A binder at this site had to accommodate exposed hydrophobic side chains interspersed with charges of both signs, on a surface made of helix, loop and strand. The target was a STAS domain-containing protein from Thermomonosporaceae, and the binder was an antibody Fv. All structures and outcomes described here were computed, and none was measured experimentally.

Target sequence: MGSVTPLILEPLAGRPGLKVAGEINVSNRTAWTGTLEQLARSEPEIHLEMSGLRMVDAGGAAAVAVTAQRLTPRGRVVLHDPPPALCRILDLLWPEAAGIEVTGR

Starting Fv: VH: EVQLVESGGGLVQPGGSLRLSCATSGFTFSDASFSWVRQPPGKALEWLGFIYRKVFFYTTEYSASVKGRFSISRDNSQSILYLQMNTLRAEDSATYYCARRFNPEKGKEYWGQGTSVTVSS VL: DIVMTQSPSSLAVSAGEKVTMSCKSSQSVFLGGMPINLLAWYQQKPGQSPKLLIYWASNRASGVPDRFTGSGSGTDFTLTINGVQAEDLAVYYCKQDYKGQTFGGGTKLELK

Predicted starting complex, target first:
């Protein structure tokens, strides 16, 4: 059976970005991608607080990478406490991509 | 042009230690991740471990066959990758390669020429 | 660990013939959320380091001739050489990159 854990996206206070919790998978990929696209249209630097993110698939990781590529060179996506799986997927599929920063651990 | 050149191989007795080097040039070293791979004579390729690039804090992963005995490190100021091999055994005799993580955007994967290690008494 | 099983271990063909070789993984190497199989094929000629031929199961690396075709998904993968040439004499390895990395045992290609 598939996971029933929802994706929770909350705007950050005081800076452009999201607090991201739960799981990113095929059932919520459109919402995830669309939210990042909306932020990227109006914000050069996007912060994603991900300490509550338990799972992300390759499609979810792709949305981060594509958003970062569209923001470069003048902007970037900053990942706060991303799950190790996200970091591995990003390194596998976008190993030298610009516009992604990681903080925390 | 991108280059990786391994060195430091040779003959060593069982139980001994050896450090291999992989000198690199032609790219921004801190932005690249690397693997070590070995091949015993006449046998298949075996992945040994991986070291991540700067964004992922240069963390490492190891195959079960060498975990605890081998360690991967990097000198980002000199653009050199290292493989420290301890408690060597006869089955560690192989050609050792370093390889830069494949980048699909560039369509190439870069390997060194290899350095030979023989563990024998 | 994911085990990679290649078959046959060797084969001999005449120049110009079509060859296929198989690689099977003990677990799926399909990366959920994208149609990507983390499966690569390598060519290794005697005395040389491995050369990447195919990545993500079916994408040719830069400079690889069109006669090399990768296919398959999940656990079952095939490398096809359509019109073998003398320069293709090598051992061919598959590798998964889904969970750590694991190479197959290799398929040695010989010309008759």
């Amino acid at each position: 059976m598939g996971s029933v854990t929802p994706l929770i996206l909350e705007p950050l206070a005081g800076r452009p970005g999201l607090k991201v919790a739960g799981e990113i998978n095929v059932s919520n990929r459109t919402a995830w991608t669309g939210t990042l696209e909306q932020l990227a249209r109006s914000e050069p630097e996007i912060h994603l607080e991900m300490s509550g993110l338990r799972m992300v698939d390759a499609g979810g990781a792709a949305a981060v990478a594509v958003t970062a590529q569209r923001l470069t060179p003048r902007g970037r996506v900053v990942l706060h406490d991303p799950p190790p799986a996200l970091c591995r997927i990003l390194d596998l599929l976008w190993p030298e991509a610009a516009g992604i920063e990681v903080t925390g651990r | 042009e991108v280059q990786l050149v391994e060195s430091g191989g040779g003959l060593v007795q069982p139980g001994g230690s050896l450090r291999l080097s992989c000198a690199t040039s032609g790219f921004t070293f801190s932005d690249a991740s690397f693997s070590w791979v070995r091949q015993p004579p006449g046998k298949a390729l075996e992945w040994l471990g991986f070291i991540y690039r700067k964004v992922f804090f240069y963390t490492t992963e190891y195959s079960a066959s060498v975990k605890g005995r081998f360690s991967i490190s990097r000198d980002n100021s000199q653009s050199i990758l290292y493989l420290q091999m301890n408690t060597l055994r006869a089955e560690d005799s192989a050609t050792y390669y370093c390889a830069r993580r494949f980048n699909p955007e560039k369509g190439k994967e870069y390997w060194g020429q290899g350095t030979s290690v023989t563990v024998s008494s | 660990d994911i085990v990679m099983t290649q078959s046959p271990s060797s084969l001999a063909v005449s120049a110009g013939e079509k060859v296929t070789m198989s690689c099977k993984s003990s677990q799926s190497v399909f990366l959920g959320g994208m149609p990507i199989n983390l499966l690569a094929w390598y060519q290794q000629k005697p005395g040389q380091s491995p050369k990447l031929l195919i990545y993500w199961a079916s994408n040719r690396a830069s400079g690889v001739p069109d006669r090399f075709t990768g296919s398959g998904s999940g656990t079952d993968f095939t490398l096809t050489i359509n019109g073998v040439q003398a320069e293709d004499l090598a051992v061919y390895y598959c590798k998964q990159d889904y969970k750590g990395q694991t190479f197959g045992g290799g398929t040695k290609l010989e010309l008759k």

Binder residues carry the prefix H: (heavy chain) or L: (light chain), and target residues carry none; numbering is sequential along each chain. Each round was built on, and compared with, the best design so far, termed the incumbent.

## Round 1

Mutation of I to V at position L:36 was predicted to be deleterious and was discarded. This CDR-L1 isoleucine had rested against the helical residue L93. The shorter valine may have reached it less well, but the variant could not be placed reliably on the target.

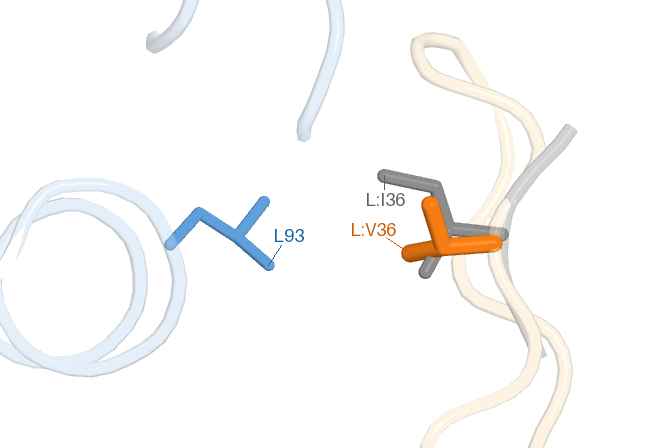
I to V at L:36 beside L93, with the old side chain gray, the new one orange and the target blue. These views use one predicted model apiece and draw its polar contacts as dashes; a bond that most other predictions lack is treated as absent in the text.

## Round 2

Replacement of M by L at position L:34 was computed to be strongly favorable, giving a new incumbent. Both side chains lay against A58 from CDR-L1, so the contacts did not explain the gain.

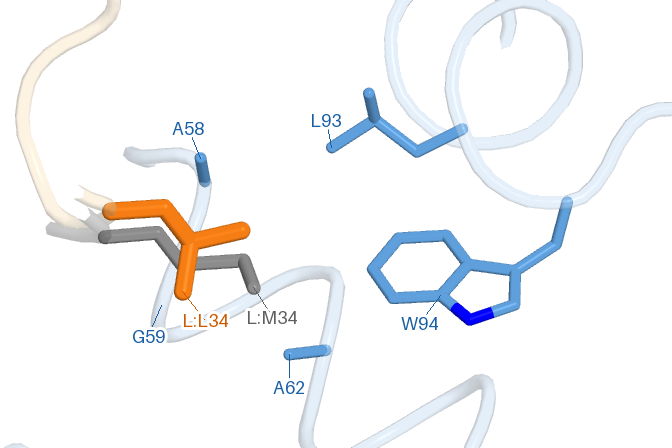
M to L at L:34, with A58, G59, A62, L93 and W94.

## Round 3

Three mutations, F to H at position H:57, N to D at H:103 and G to E at L:32, were together predicted to be beneficial and were retained. In CDR-H2, histidine preserved the contact with V102 and added a hydrogen bond to its backbone, which a phenyl ring cannot form. In CDR-H3, asparagine had contacted P95, whereas aspartate lay against E96 despite their like charges. L:E32 kept the main-chain hydrogen bond to A58. The histidine's bond plausibly helped, but no mutation was tested alone.

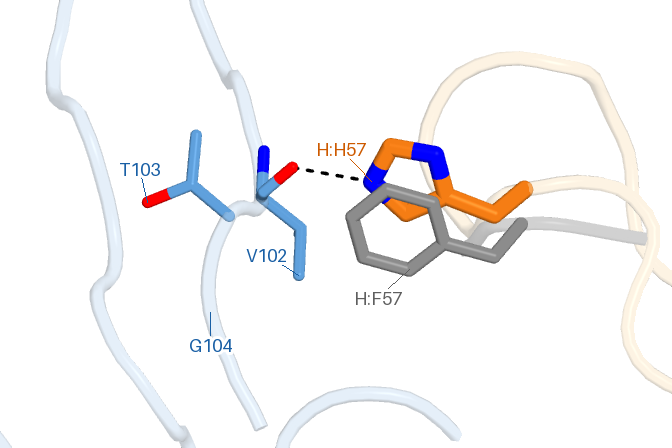
F to H at H:57, with V102, T103 and G104.

## Round 4

Mutation of F to M at position H:29 was predicted to be neutral, and the incumbent stood. Neither residue engaged the target consistently from this CDR-H1 position. Elsewhere, L:D97 lost contact with L92 at no evident cost.

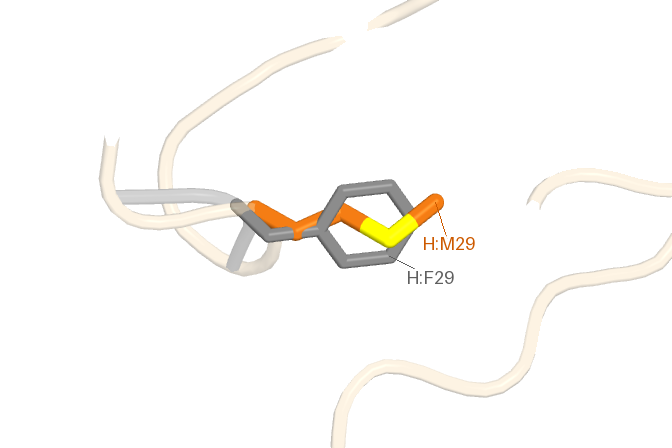
F to M at H:29, with no target residue near enough to draw.

## Round 5

A variant combining D to T at position H:31, S to P at H:33, F to Y at H:50 and R to Y at H:53 was far less likely to bind, by the model, and was rejected. H:R53 had formed a salt bridge with D91 and hydrogen bonds to the backbone of W94 and P95. Tyrosine still touched P95 and hydrogen-bonded to D91, but supplied no countercharge. Proline removed the hydrogen bond from H:S33 to D91, H:T31 contacted E96, and H:50 remained marginal. The binder also shifted, gaining some contacts and losing others. Poorer pairing of D91 was a likely, though unisolated, cause.

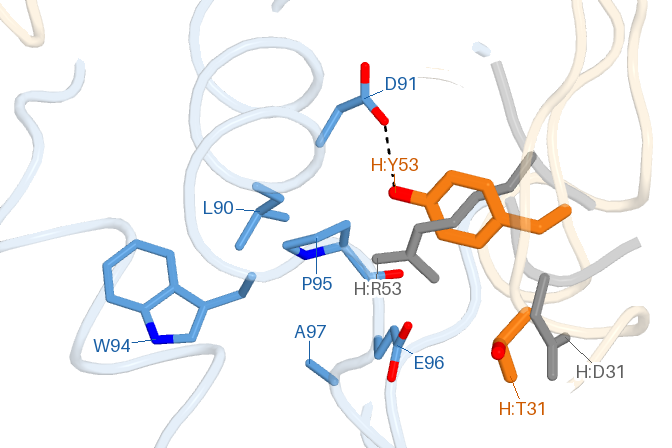
R to Y at H:53 and D to T at H:31, with D91, W94, P95 and E96.

## Round 6

The combination of R to L at position H:53, R to F at H:101 and Y to E at L:98 was computed to be strongly unfavorable and was dropped. Both arginines had formed salt bridges with D91, and the backbone of L:Y98 had hydrogen-bonded to R88. No dependable complex emerged; presumably the hydrophobic replacements left the D91 carboxylate uncompensated.

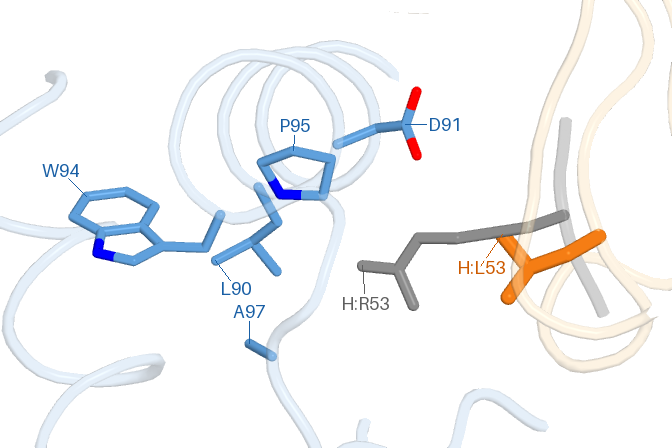
R to L at H:53, overlaid on the incumbent's pose near D91, W94 and P95.

## Round 7

Together, F to M at position H:29, Y to E at H:58, G to E at H:107 and A to I at L:61 were predicted to be beneficial, and all entered the incumbent. None of these positions made persistent target contact before or after. However, H:K106 gained a salt bridge with E96 and H:P104 reached L93, while H:V55 drew back from I100. This suggested an indirect adjustment of CDR-H3. The responsible mutation was not identified, although the H:29 change alone had been neutral.

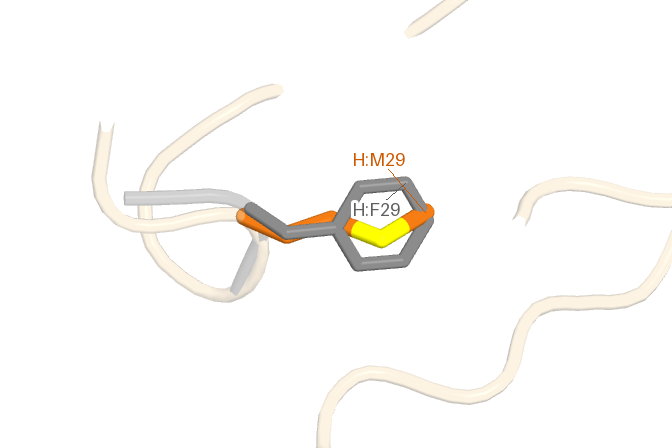
F to M at H:29, with no target residue within drawing range.

## Round 8

Reversion of L to M at position L:34 was computed to make little difference, and leucine stayed. Contact with A58 persisted, although H:R100 lost its salt bridge with E96. The large advantage of leucine in round 2 therefore appeared to depend on the surrounding sequence.

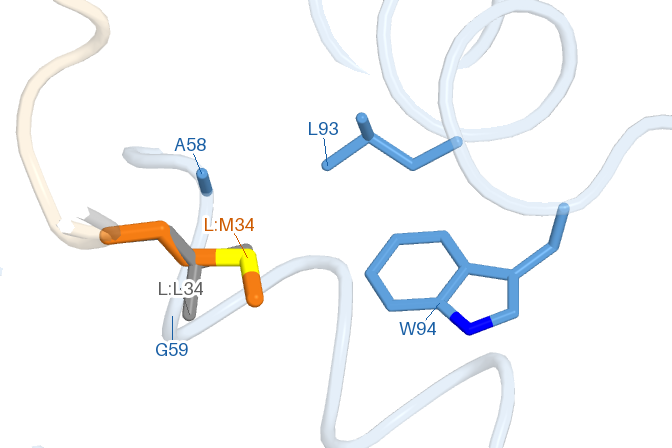
L to M at L:34, with A58, G59, L93 and W94.

## Round 9

With D to Y at position H:103, E to H at L:32 and G to H at L:33, the Fv was much less likely to bind, by the model, and the incumbent remained. H:D103 had contacted P95 and E96, L:E32 had bonded to the A58 backbone, and L:G33 had skimmed R29 and D57 to G59. Bulky rings may have crowded these spots, but the variant's placement was too uncertain to tell.

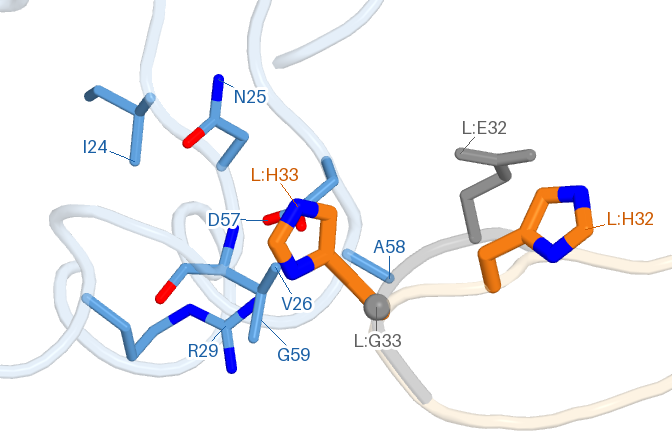
G to H at L:33 and E to H at L:32, overlaid on the incumbent's pose near R29, D57, A58 and G59.

## Round 10

Mutations of F to A at position H:56, D to E at H:103 and Y to I at L:98 were jointly predicted to be strongly deleterious and were not kept. H:F56 had nestled among C87, L90, D91 and V102, while H:D103 adjoined P95 and E96 and L:Y98 bonded to R88. Alanine probably left the largely hydrophobic patch uncovered, although no reliable structure was obtained and the other mutations could have contributed.

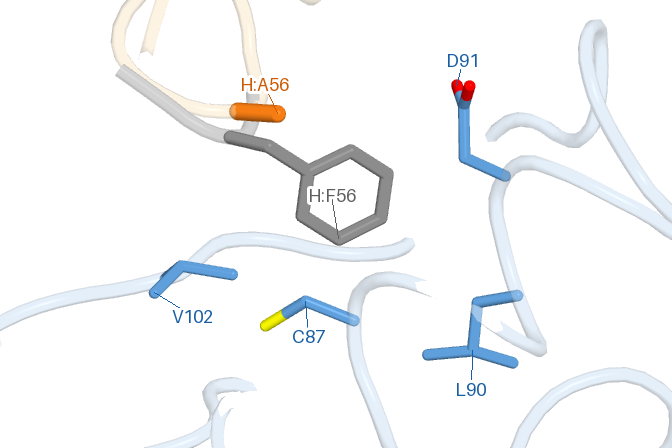
F to A at H:56, overlaid on the incumbent's pose near C87, L90, D91 and V102.

## Round 11

The single mutation Y to Q at position H:52 was computed to be strongly unfavorable, so tyrosine was retained. Its ring had lain against both R88 and D91, whereas glutamine reached only D91. A new contact between H:R53 and E96 did not compensate. A broad aromatic face seemed better suited to spanning these residues, one helical turn apart.

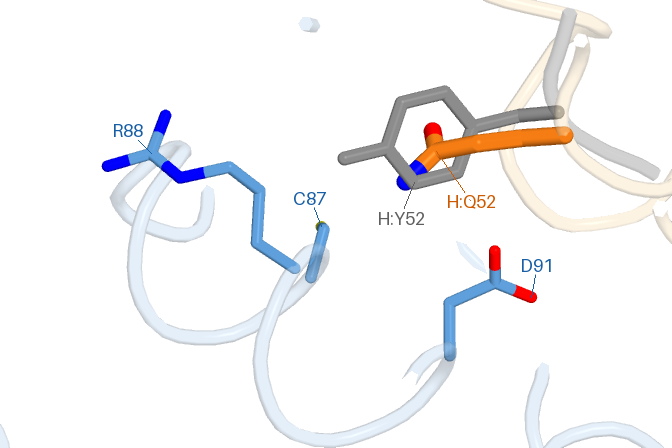
Y to Q at H:52, with C87, R88 and D91.

## Round 12

Changing L to P at position L:38 was predicted to be neutral and was not adopted. Proline maintained the CDR-L1 contact with L92, and H:R101 gained one with P95. L:D97 and L:G100 lost their polar interactions with R88, which suggested that these were dispensable or that their loss was offset.

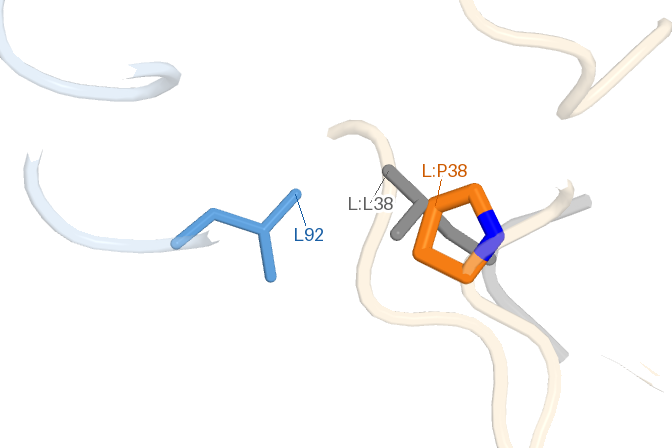
L to P at L:38, beside L92.

## Round 13

A strongly deleterious effect was predicted for R to K at position H:101, F to Y at H:102 and L to I at L:34, and the set was discarded. H:R101 had paired with D91 and lain against L92, H:F102 had grazed L92 and P95, and L:L34 had contacted A58. Although each change was conservative, the variant found no convincing orientation. Lysine may have lacked the reach and hydrogen-bonding geometry of arginine, but its effect was not separated from the others.

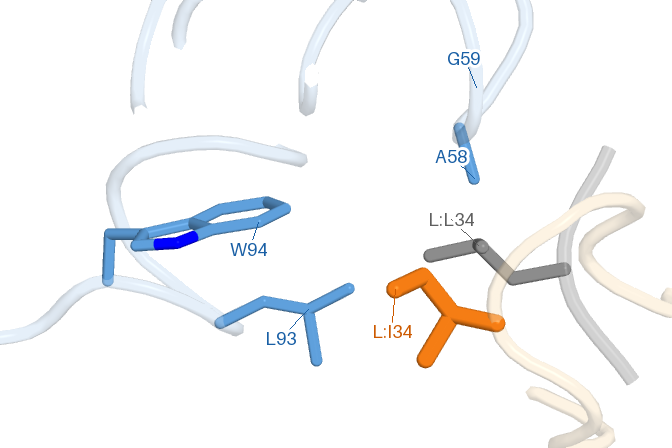
L to I at L:34, overlaid on the incumbent's pose near A58, G59, L93 and W94.

## Round 14

Mutation of R to I at position H:101 made the Fv far less likely to bind, by the model, and arginine was kept. Isoleucine lost the salt bridge with D91 and only brushed D91, L92 and P95. R88 also lost its salt bridge with L:D97 and its hydrogen bond with L:Y98. This isolated change supported a need for a long, cationic side chain here.

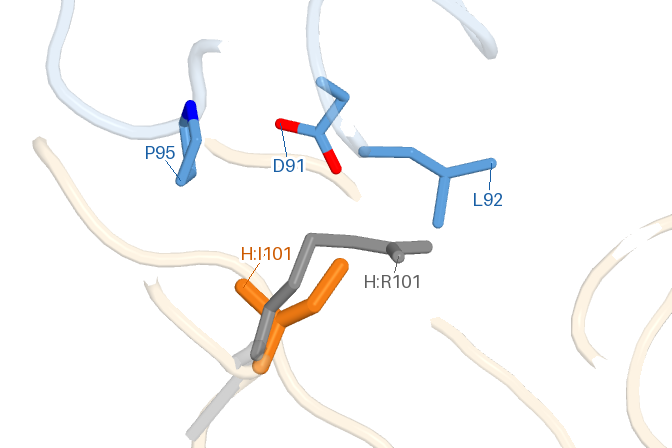
R to I at H:101, with D91, L92 and P95.

## Round 15

Combining V to E at position H:55, F to Y at H:56 and P to T at H:104 was computed to be strongly unfavorable, leaving the incumbent unchanged. H:V55 had lightly touched I100 to V102, H:F56 had covered the patch around L90, and H:P104 had met L93 and P95. Polar groups may have been costly to bury against these mostly nonpolar surfaces, although the complex could not be modelled with confidence.

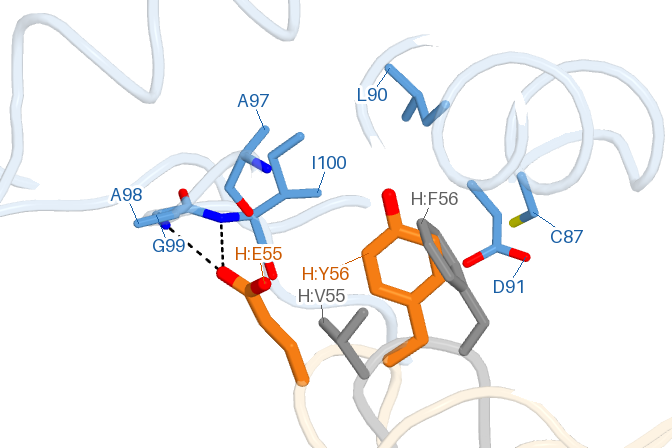
F to Y at H:56 and V to E at H:55, overlaid on the incumbent's pose near C87, L90, D91 and I100.

## Resulting design

The best design was the incumbent from round 7, which carried the mutations of rounds 2, 3 and 7. Its interface was confidently predicted, and it was far more likely to bind, by the model, than the starting Fv.

Final Fv: VH: EVQLVESGGGLVQPGGSLRLSCATSGFTMSDASFSWVRQPPGKALEWLGFIYRKVFHETTEYSASVKGRFSISRDNSQSILYLQMNTLRAEDSATYYCARRFDPEKEKEYWGQGTSVTVSS VL: DIVMTQSPSSLAVSAGEKVTMSCKSSQSVFLEGLPINLLAWYQQKPGQSPKLLIYWASNRISGVPDRFTGSGSGTDFTLTINGVQAEDLAVYYCKQDYKGQTFGGGTKLELK

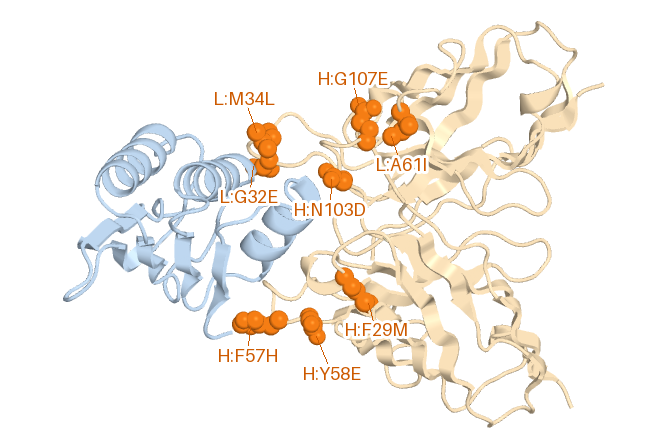
The final complex, with the target pale blue, the binder pale orange and side chains differing from the start as orange spheres.

The predictions favored an interface centred on D91, with arginines at H:53 and H:101, a serine hydroxyl at H:33, tyrosine at H:52 across R88 and D91, and phenylalanine at H:56 against C87, L90 and V102. Single mutations supported H:R101 and H:Y52; the others were inferred from contacts and combined changes. Around this core, the preferred design placed isoleucine at L:36 and proline at H:104 against L93, histidine at H:57 along the V102 backbone, and cationic H:R100 and H:K106 near E96. Leucine at L:34 suited A58, although methionine served about as well in the later background. The predictions argued against removing the charges around D91, replacing the H:52 ring or shortening L:36 and, less directly, against adding bulk at L:33 or polarity at H:55, H:56 and H:104.